# Nanobody mutations at the interface with a Paenibacillus AMP-binding enzyme

The target was an AMP-binding enzyme from Paenibacillus.

Target sequence: YRIETGEVESQLLQADGVREAVVIVREDGGGQKALCAYYTAEGELAASSLRSALAQELPGYMIPSYFIRLERIPLTPNGKVDRKALPAPEAG

Starting nanobody (VHH), numbered sequentially along the chain: QVQLQESGGGLVQAGGSLRLSCAASGGTFSNGVMGWFRQAPGKEREFVAASRLSDGGTYYADSVRGRFTISRDNAKNTVYLEMNSLKPEDTAVYYCAAVEKIREDLTDPSRYDFWGQGTQVTVSS

A model of the two together, with the target as the first chain:
């Protein structure tokens, strides 16, 4: 089944402190496809808090395996996510 | 309640210039995105330009890059679209759009929560 990543992004953006969010499917370091959440935020914000908040609203298959905090989501000059500039998810 | 009000549309000859304005009220946009979309008759609404307000980044559709400039006045919660070297294919209703928390892909109109009513730009040959 195809995951609606926009729904996951919407739930991330409802969390206090989150400013930007993009959720994509990427291969992790083990070559497996994983749901990756990239986000920017104000202040202290633990990835475990985000995971817990999403789990209250979303089914388990929609919960990202990786939460990667950035200073800024990279965008192309056209305003689209620059996927090549996003850090790869790191295993453990 | 966030409201957006466009102004500055009109009729202009090809090669001419217009400046659109969009004033926002009732919301906080210091960290969001404000931008412009346009819709020609019988066509889908398409991205024109956007400003990411947190860092001042500017983004443009390829069809307008080099001819249109987006700018902003944060004190007035207003963005501007300076349109130069206008062509008949730029004829459309231009809509201001805004969102307070960014979803990344500024070209997707479904990512914007607030919309103006539109202003007509007509470029005659």
């Amino acid at each position: 089944y195809r995951i609606e990543t926009g729904e996951v992004e919407s739930q991330l953006l409802q969390a206090d402190g989150v400013r930007e969010a993009v959720v994509i499917v990427r291969e992790d370091g083990g070559g497996q496809k994983a749901l990756c959440a990239y986000y920017t935020a104000e202040g202290e914000l633990a990835a475990s808090s985000l995971r817990s908040a999403l789990a209250q609203e979303l089914p388990g298959y929609m919960i990202p395996s990786y939460f990667i905090r950035l200073e800024r989501i990279p965008l192309t000059p056209n305003g689209k996510v620059d996927r090549k500039a996003l850090p790869a998810p790191e295993a453990g | 309640q966030v409201q957006l009000q466009e102004s500055g549309g009109g009729l202009v000859q090809a090669g001419g210039s217009l400046r659109l304005s969009c004033a926002a009220s009732g919301g906080t946009f210091s960290n969001g995105v404000m931008g412009w979309f346009r819709q020609a008759p019988g066509k889908e609404r398409e991205f024109v330009a956007a400003s990411r307000l947190s860092d001042g980044g500017t983004y443009y559709a390829d069809s307008v890059r080099g001819r249109f400039t987006i700018s902003r006045d944060n004190a007035k919660n207003t963005v501007y679209l300076e349109m130069n070297s206008l062509k008949p294919e730029d004829t459309a209703v231009y809509y201001c759009a805004a969102v307070e928390k960014i979803r990344e892909d500024l070209t997707d109109p479904s990512r914007y929560d607030f919309w103006g009513q539109g202003t007509q730009v007509t470029v005659s040959s």

All structures and binding effects described here were predicted by computation, and none was measured.

## CDR3 and CDR2 across the target face

The first mutant combined I102L and R103G in the nanobody's CDR3 and gave a predicted gain over the starting design. I102 had made a backbone-to-backbone hydrogen bond with target R19 and rested against target E20, while R103 had hydrogen-bonded to S10 and leaned on L13 of the target. Their replacements only grazed the target, L102 at L13 and R19–A21, and G103 at E9, L13, A21 and V22. These lighter contacts did not explain the gain. Glycine may have let the loop settle more comfortably, but neither mutation was tested alone. Both were carried forward in the incumbent, the best design so far.

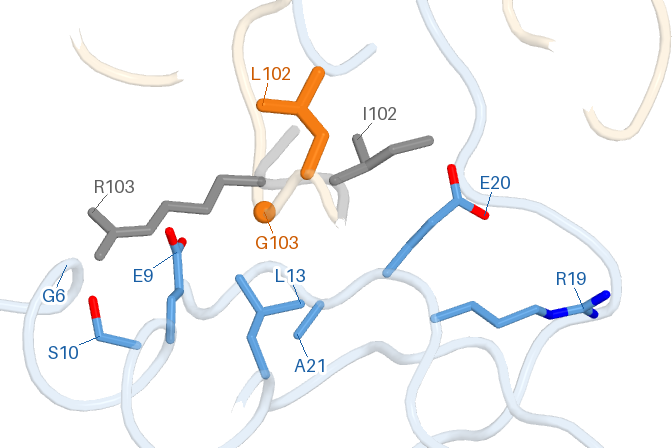
I102L and R103G are shown near target E9, S10, L13 and R19–A21, with old side chains in gray, new ones in orange and target residues in blue. In every panel, a dashed line is a polar contact in that particular model; the description keeps to bonds found in a majority of the models.

Y59K, in CDR2, caused a large predicted loss and was discarded. The tyrosine had lain against L75, P77 and G79 in a target loop, whereas the lysine mutant could not be placed reliably on the target. An aromatic ring offers a broad surface to leucine, proline and the backbone exposed at glycine, and a flexible, charged side chain was probably a poor substitute.

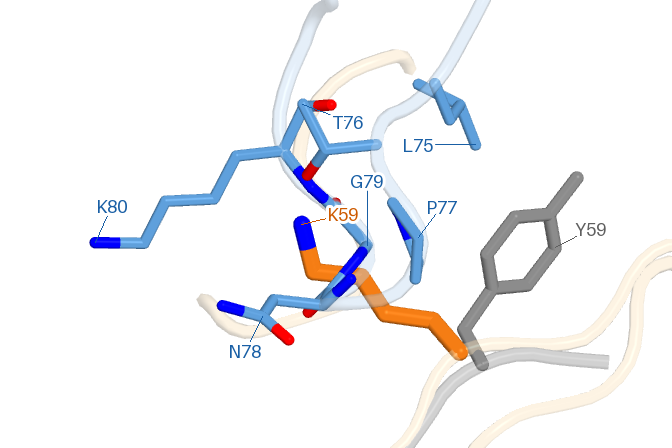
Y59K is shown beside target L75–K80, with the mutant laid onto the earlier design's pose.

With L106F in CDR3, predicted binding was greatly reduced, and the incumbent stood. L106 had fitted against target L75 and G79 and formed a main-chain hydrogen bond with G79. No dependable binding arrangement emerged for the mutant, so its contacts were unknown. The larger, more rigid phenylalanine may have been hard to accommodate so close to the target backbone.

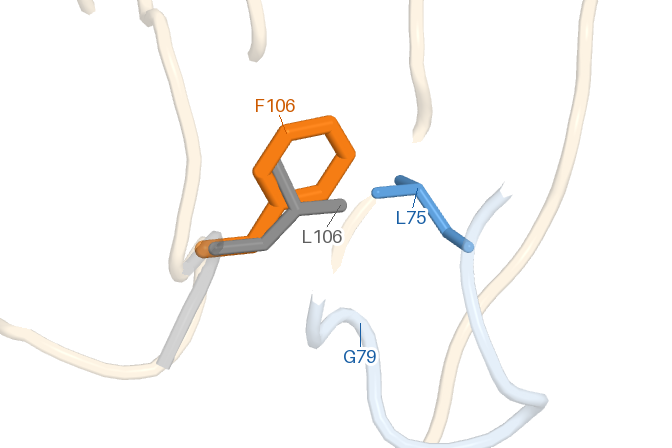
L106F is shown with target L75 and G79.

Pairing Y59M in CDR2 with E104Q in CDR3 produced a large predicted loss, and neither was kept. In the incumbent, Y59 covered target L75, P77 and G79, while E104 pressed against the similarly charged target E9. Glutamine would be expected to relieve that repulsion, but the mutant's position on the target was too uncertain to tell. Removal of the tyrosine ring was a plausible cause, given Y59K, although the effects of the paired mutations could not be separated.

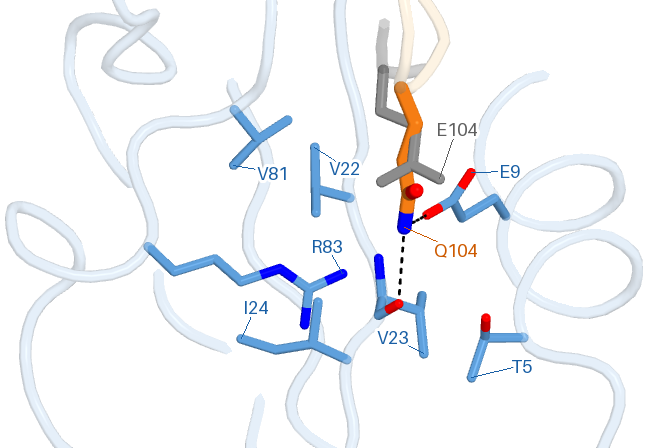
E104Q is shown among target residues including E9, V22, V81 and R83.

E104F, in CDR3, improved predicted binding, and this mutant became the incumbent. Where the glutamate had sat against target E9, the phenylalanine lay against target E20, A21, V22, I73, L75 and V81. Elsewhere, binder D105 gained a hydrogen bond to the backbone of target V81, and binder N31 lost one to target E42. The gain probably came from exchanging an unfavorable meeting of negative charges for an aromatic ring on a largely nonpolar patch, shielding those surfaces from water.

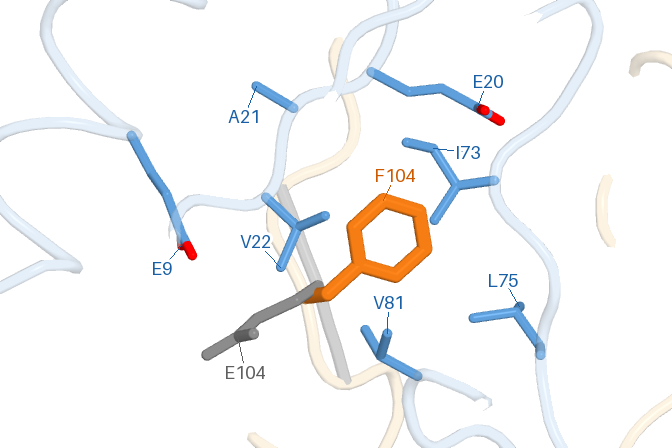
E104F is shown with target E9, E20–V22, I73, L75 and V81.

## The CDR1 flank

The CDR1 mutation V33L led to a predicted loss and was dropped. Neither valine nor leucine made lasting contact with the target, so the interface offered no direct explanation. The longer side chain may have disturbed packing within the nanobody that supported its binding loops.

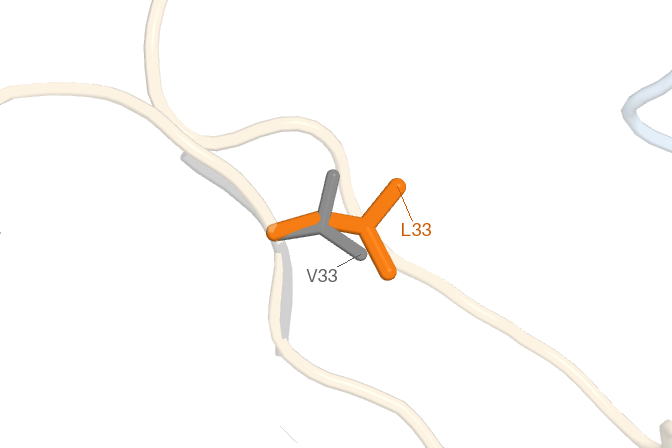
V33L is shown with no target residue near enough to draw.

When S30R and V33L were made together in CDR1, predicted binding was reduced, and the incumbent was retained. Neither position engaged the target consistently before or after mutation. In CDR3, binder D105 traded its hydrogen bond to the backbone of target V81 for a salt bridge with target K80. Since V33L had been unfavorable alone, it could have accounted for this result.

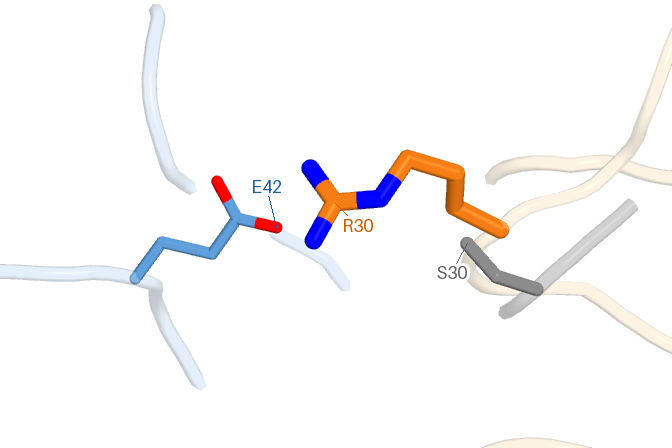
S30R is shown with target E42.

S30R by itself left predicted binding essentially unchanged and was not adopted. Like the serine, the arginine found no stable partner on the target. Its neutrality here supported V33L as the source of the preceding loss.

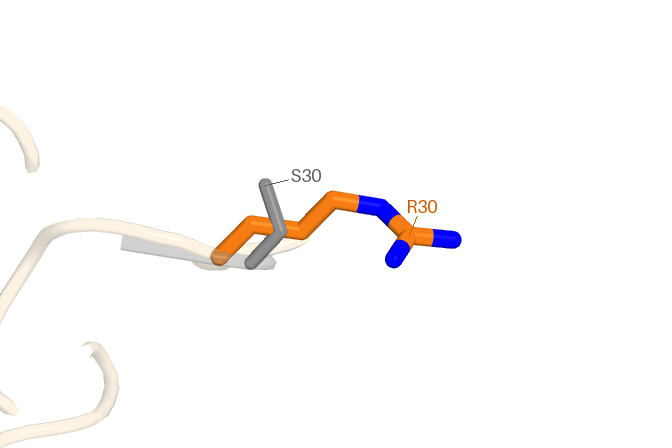
S30R is shown without target residues, none being close enough to draw.

## Around the target's R19–A21 strand

A predicted gain followed L102V in CDR3, and the mutation was carried forward. By this stage L102 formed backbone hydrogen bonds with target R19 and A21. Valine preserved them and added packing against target E20. Because valine branches at its β-carbon, it favors an extended backbone, and this preference, together with its compact size, may have suited close pairing with the target strand.

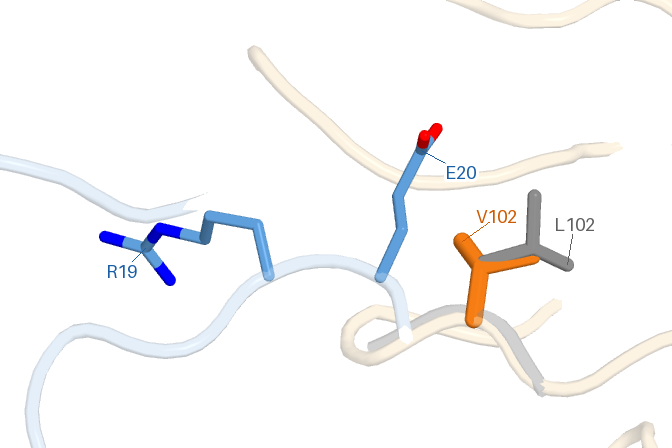
L102V is shown beside target R19 and E20.

R52I, in CDR2, reduced predicted binding relative to the new incumbent and was rejected. The arginine had formed a salt bridge with target E20, donated a hydrogen bond to the backbone of target I73 and rested on target L75. Isoleucine only brushed E20 and L75. Although R52 lay near the positively charged target R72, its reach and polar interactions apparently outweighed that repulsion.

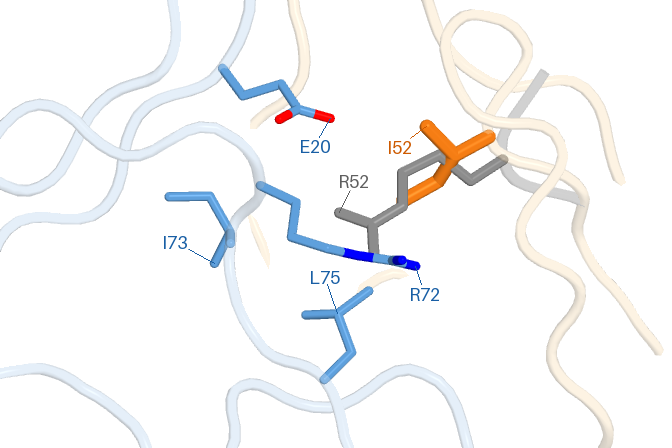
R52I is shown with target E20, R72, I73 and L75.

The CDR3 charge reversal E100R made no appreciable difference to predicted binding, so E100 was retained. Either side chain made only glancing contact with target R19, and in the mutant binder K101 gained packing against target V18. A nearby arginine might have been expected to prefer glutamate, but the contact was probably too marginal for the charge to matter.

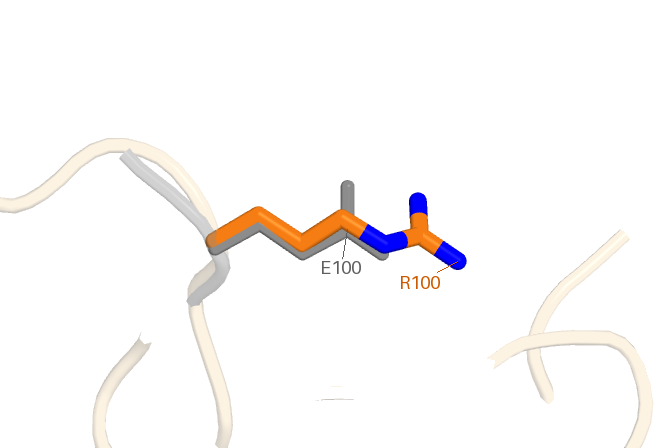
E100R is shown with no target residue within drawing distance.

The mutant carrying K101R and L106S, both in CDR3, suffered a large predicted loss and was set aside. K101 had hydrogen-bonded to the backbone of target L13, A15 and V18 while lying against L13, and arginine kept only the L13 packing. S106 maintained the main-chain bond to target G79 and added a further hydrogen bond to that backbone, but gave up the leucine's packing against target L75 and G79. Binder V102 also lost its backbone bond to target R19.

Lysine's compact ammonium group may have fitted a cluster of backbone carbonyls that the flat guanidinium of arginine could not, and serine was probably too small and polar to replace leucine. Either mutation, or both, could have driven the loss.

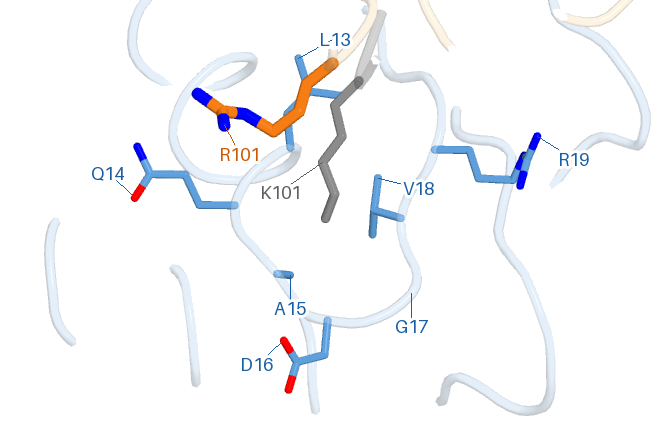
K101R is shown against the target segment L13–R19.

Predicted binding was about the same after N31R in CDR1, and the incumbent stayed. The asparagine had rested against target R19. Arginine kept that contact and reached target E42 to form a salt bridge, but it also brought its positive charge close to R19. The attraction and repulsion may have cancelled, or this site may simply have contributed little.

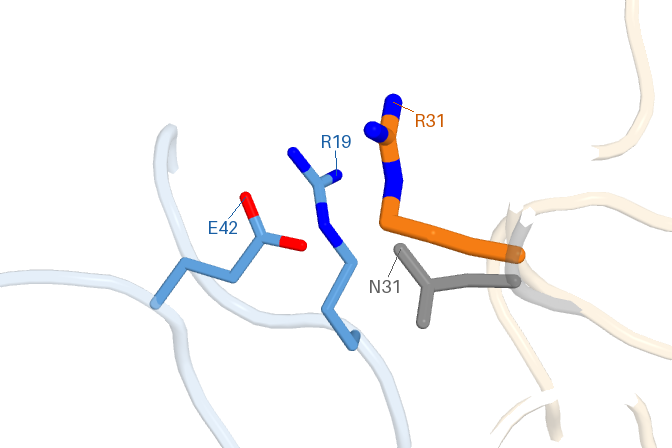
N31R is shown with target R19 and E42.

## The nonpolar surface around target L75

F104L, in CDR3, sharply reduced predicted binding and was not kept. In the incumbent, the ring spanned target E20, A21, I73, L75 and V81, whereas leucine reached only I73 and L75. The hydrogen bond from binder D105 to the backbone of target V81 also disappeared. Hydrophobicity alone therefore seemed insufficient, and the breadth of the ring was probably needed to bridge the target's strand and its neighboring loop.

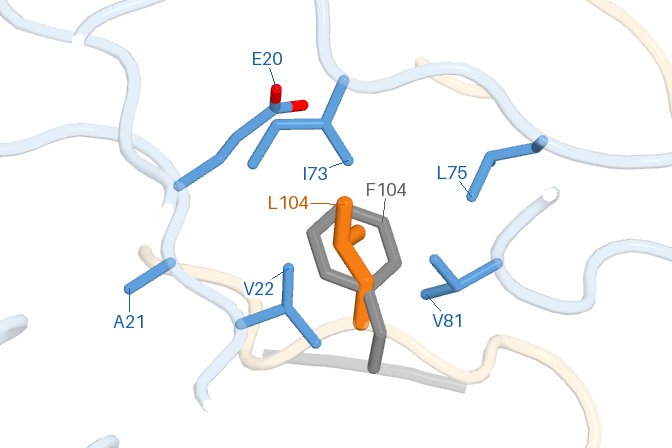
F104L is shown with target E20–V22, I73, L75 and V81.

L106F was tried again, now in a CDR3 containing V102 and F104, and gave a predicted loss, though a smaller one than before. This time the phenylalanine could be placed, and it reproduced the leucine's packing against target L75 and G79 and its backbone bond with G79. The contacts thus left the loss unexplained, but results in both backgrounds suggested that leucine's shape suited the site better. L106 was retained.

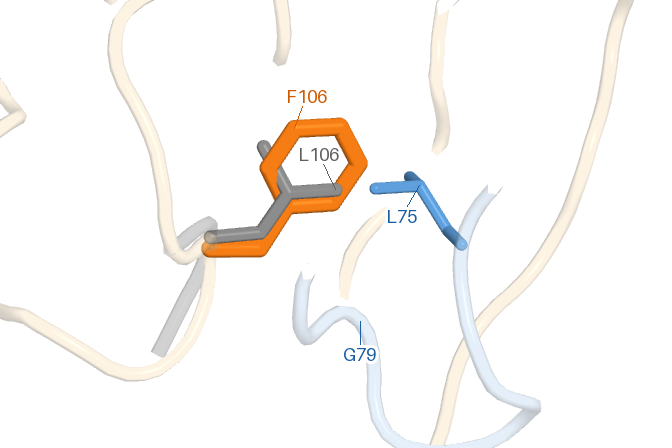
L106F is shown next to target L75 and G79.

## CDR contacts along target R19–A21 and R72

Introducing N31W into CDR1 was neutral for predicted binding, and the incumbent was unaltered. The asparagine's contact with target R19 vanished, and tryptophan, despite its size, established no persistent contact of its own. Binder S54 gained a hydrogen bond to target E20, with no evident net benefit.

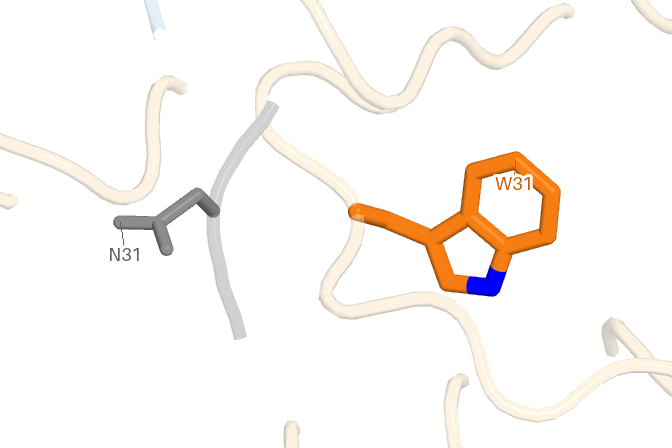
N31W is shown with the old binder laid onto the new pose and no target residue close enough to draw.

N31L, at the same CDR1 position, left predicted binding effectively unchanged and was not carried forward. Leucine also let go of target R19, and the hydrogen bond between binder S54 and target E20 appeared again. With asparagine, arginine, tryptophan and leucine all performing similarly, position 31 seemed to bear little of the interaction.

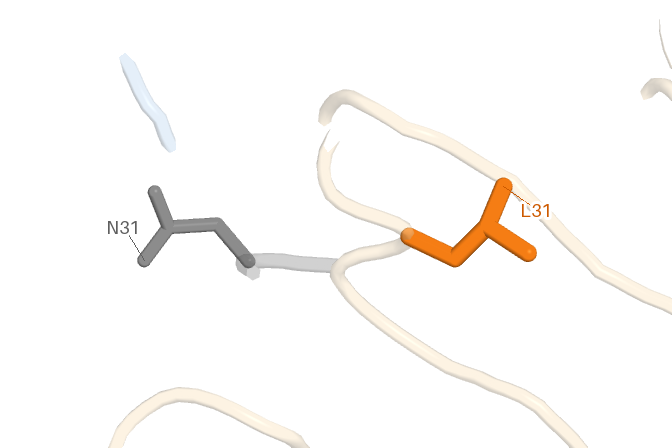
N31L is shown with the old binder overlaid on the new pose and no target residue within drawing distance.

V102W in CDR3 resulted in a predicted loss, so valine stayed. Tryptophan preserved the backbone bonds with target R19 and A21 and the packing against target E20, and it added a hydrogen bond to E20 and contact with target I73 and L75. However, binder R52 lost its salt bridge with E20, and binder F104 lost contact with E20 and A21. The bulky indole probably competed for surface that its neighbors already used, so its added contacts came at their expense.

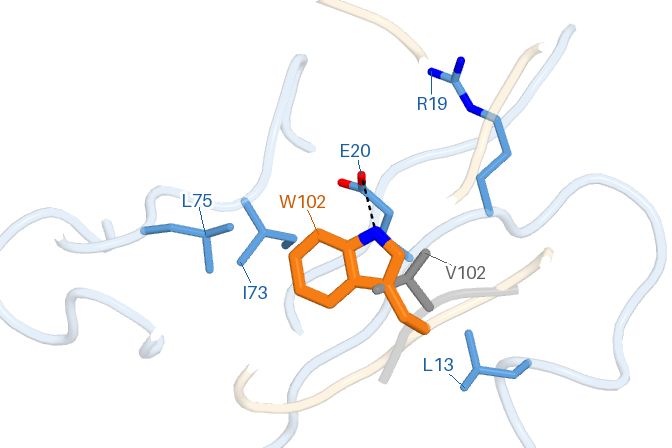
V102W is shown with target L13, R19, E20, I73 and L75.

Combining D55G in CDR2 with G103P in CDR3 greatly reduced predicted binding, and neither was adopted. The salt bridge from D55 to target R72 gave way to a hydrogen bond from the glycine backbone, and binder R52 came to lie against R72. G103 had lightly touched target L13 and A21, whereas proline held no consistent contact. Nearby, binder K101 lost its hydrogen bond to the backbone of target A15, and binder V102 lost its backbone bonds with target R19 and A21. Proline's restricted backbone may have distorted this stretch of CDR3, but its effect could not be separated from that of the missing salt bridge.

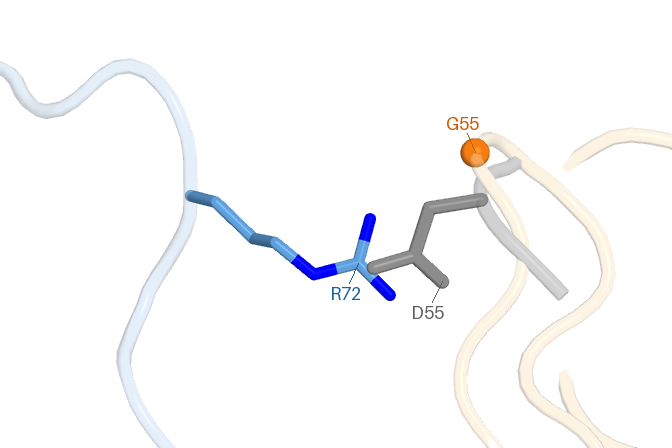
D55G is shown with target R72.

## The interface as a whole

The best design was the incumbent established by L102V. It differed from the starting nanobody by I102V, R103G and E104F, and showed a large predicted gain over it, with a confidently modelled interface.

Final sequence: QVQLQESGGGLVQAGGSLRLSCAASGGTFSNGVMGWFRQAPGKEREFVAASRLSDGGTYYADSVRGRFTISRDNAKNTVYLEMNSLKPEDTAVYYCAAVEKVGFDLTDPSRYDFWGQGTQVTVSS

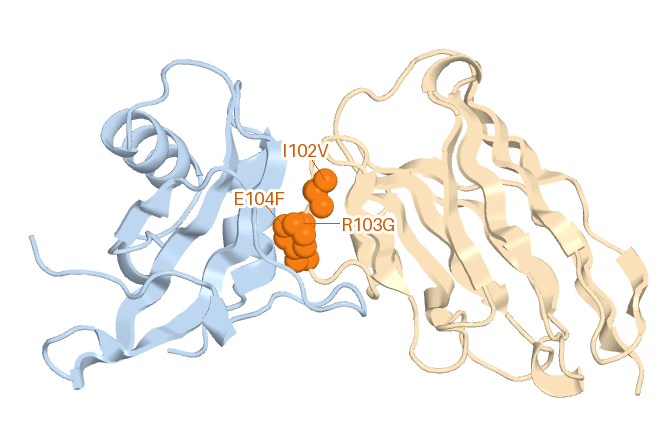
The whole final complex is shown with the target in pale blue, the binder in pale orange and the side chains that differ from the start as orange spheres.

Against this target, the predictions favored a CDR3 that paired with the R19–A21 strand and covered the adjoining nonpolar surface. The preferred binder residues were a compact valine at 102, a broad aromatic phenylalanine at 104 reaching from target A21 to I73, L75 and V81, and leucine at 106 against target L75 and G79. Lysine at 101, bonded to the target backbone, and flexible glycine at 103 completed this stretch, although both were examined only in paired mutants.

In CDR2, the predictions favored tyrosine at 59 over the target's L75–G79 loop and arginine at 52 opposite target E20. Aspartate at 55 complemented target R72, but its contribution was not isolated. Binder Y60 and R65 also met target P77, D105 and T107 met target K80, and R111 paired with target E9; none of these binder positions was mutated.

Substitutions at binder positions 30, 31 and 100 offered no predicted benefit. The predictions argued against added bulk at 33, 102 and 106, against giving up the aromatic rings at 59 and 104, and against a shorter, nonpolar residue at 52. They also cautioned against changes that loosened the hydrogen bonds between CDR3 and the target backbone.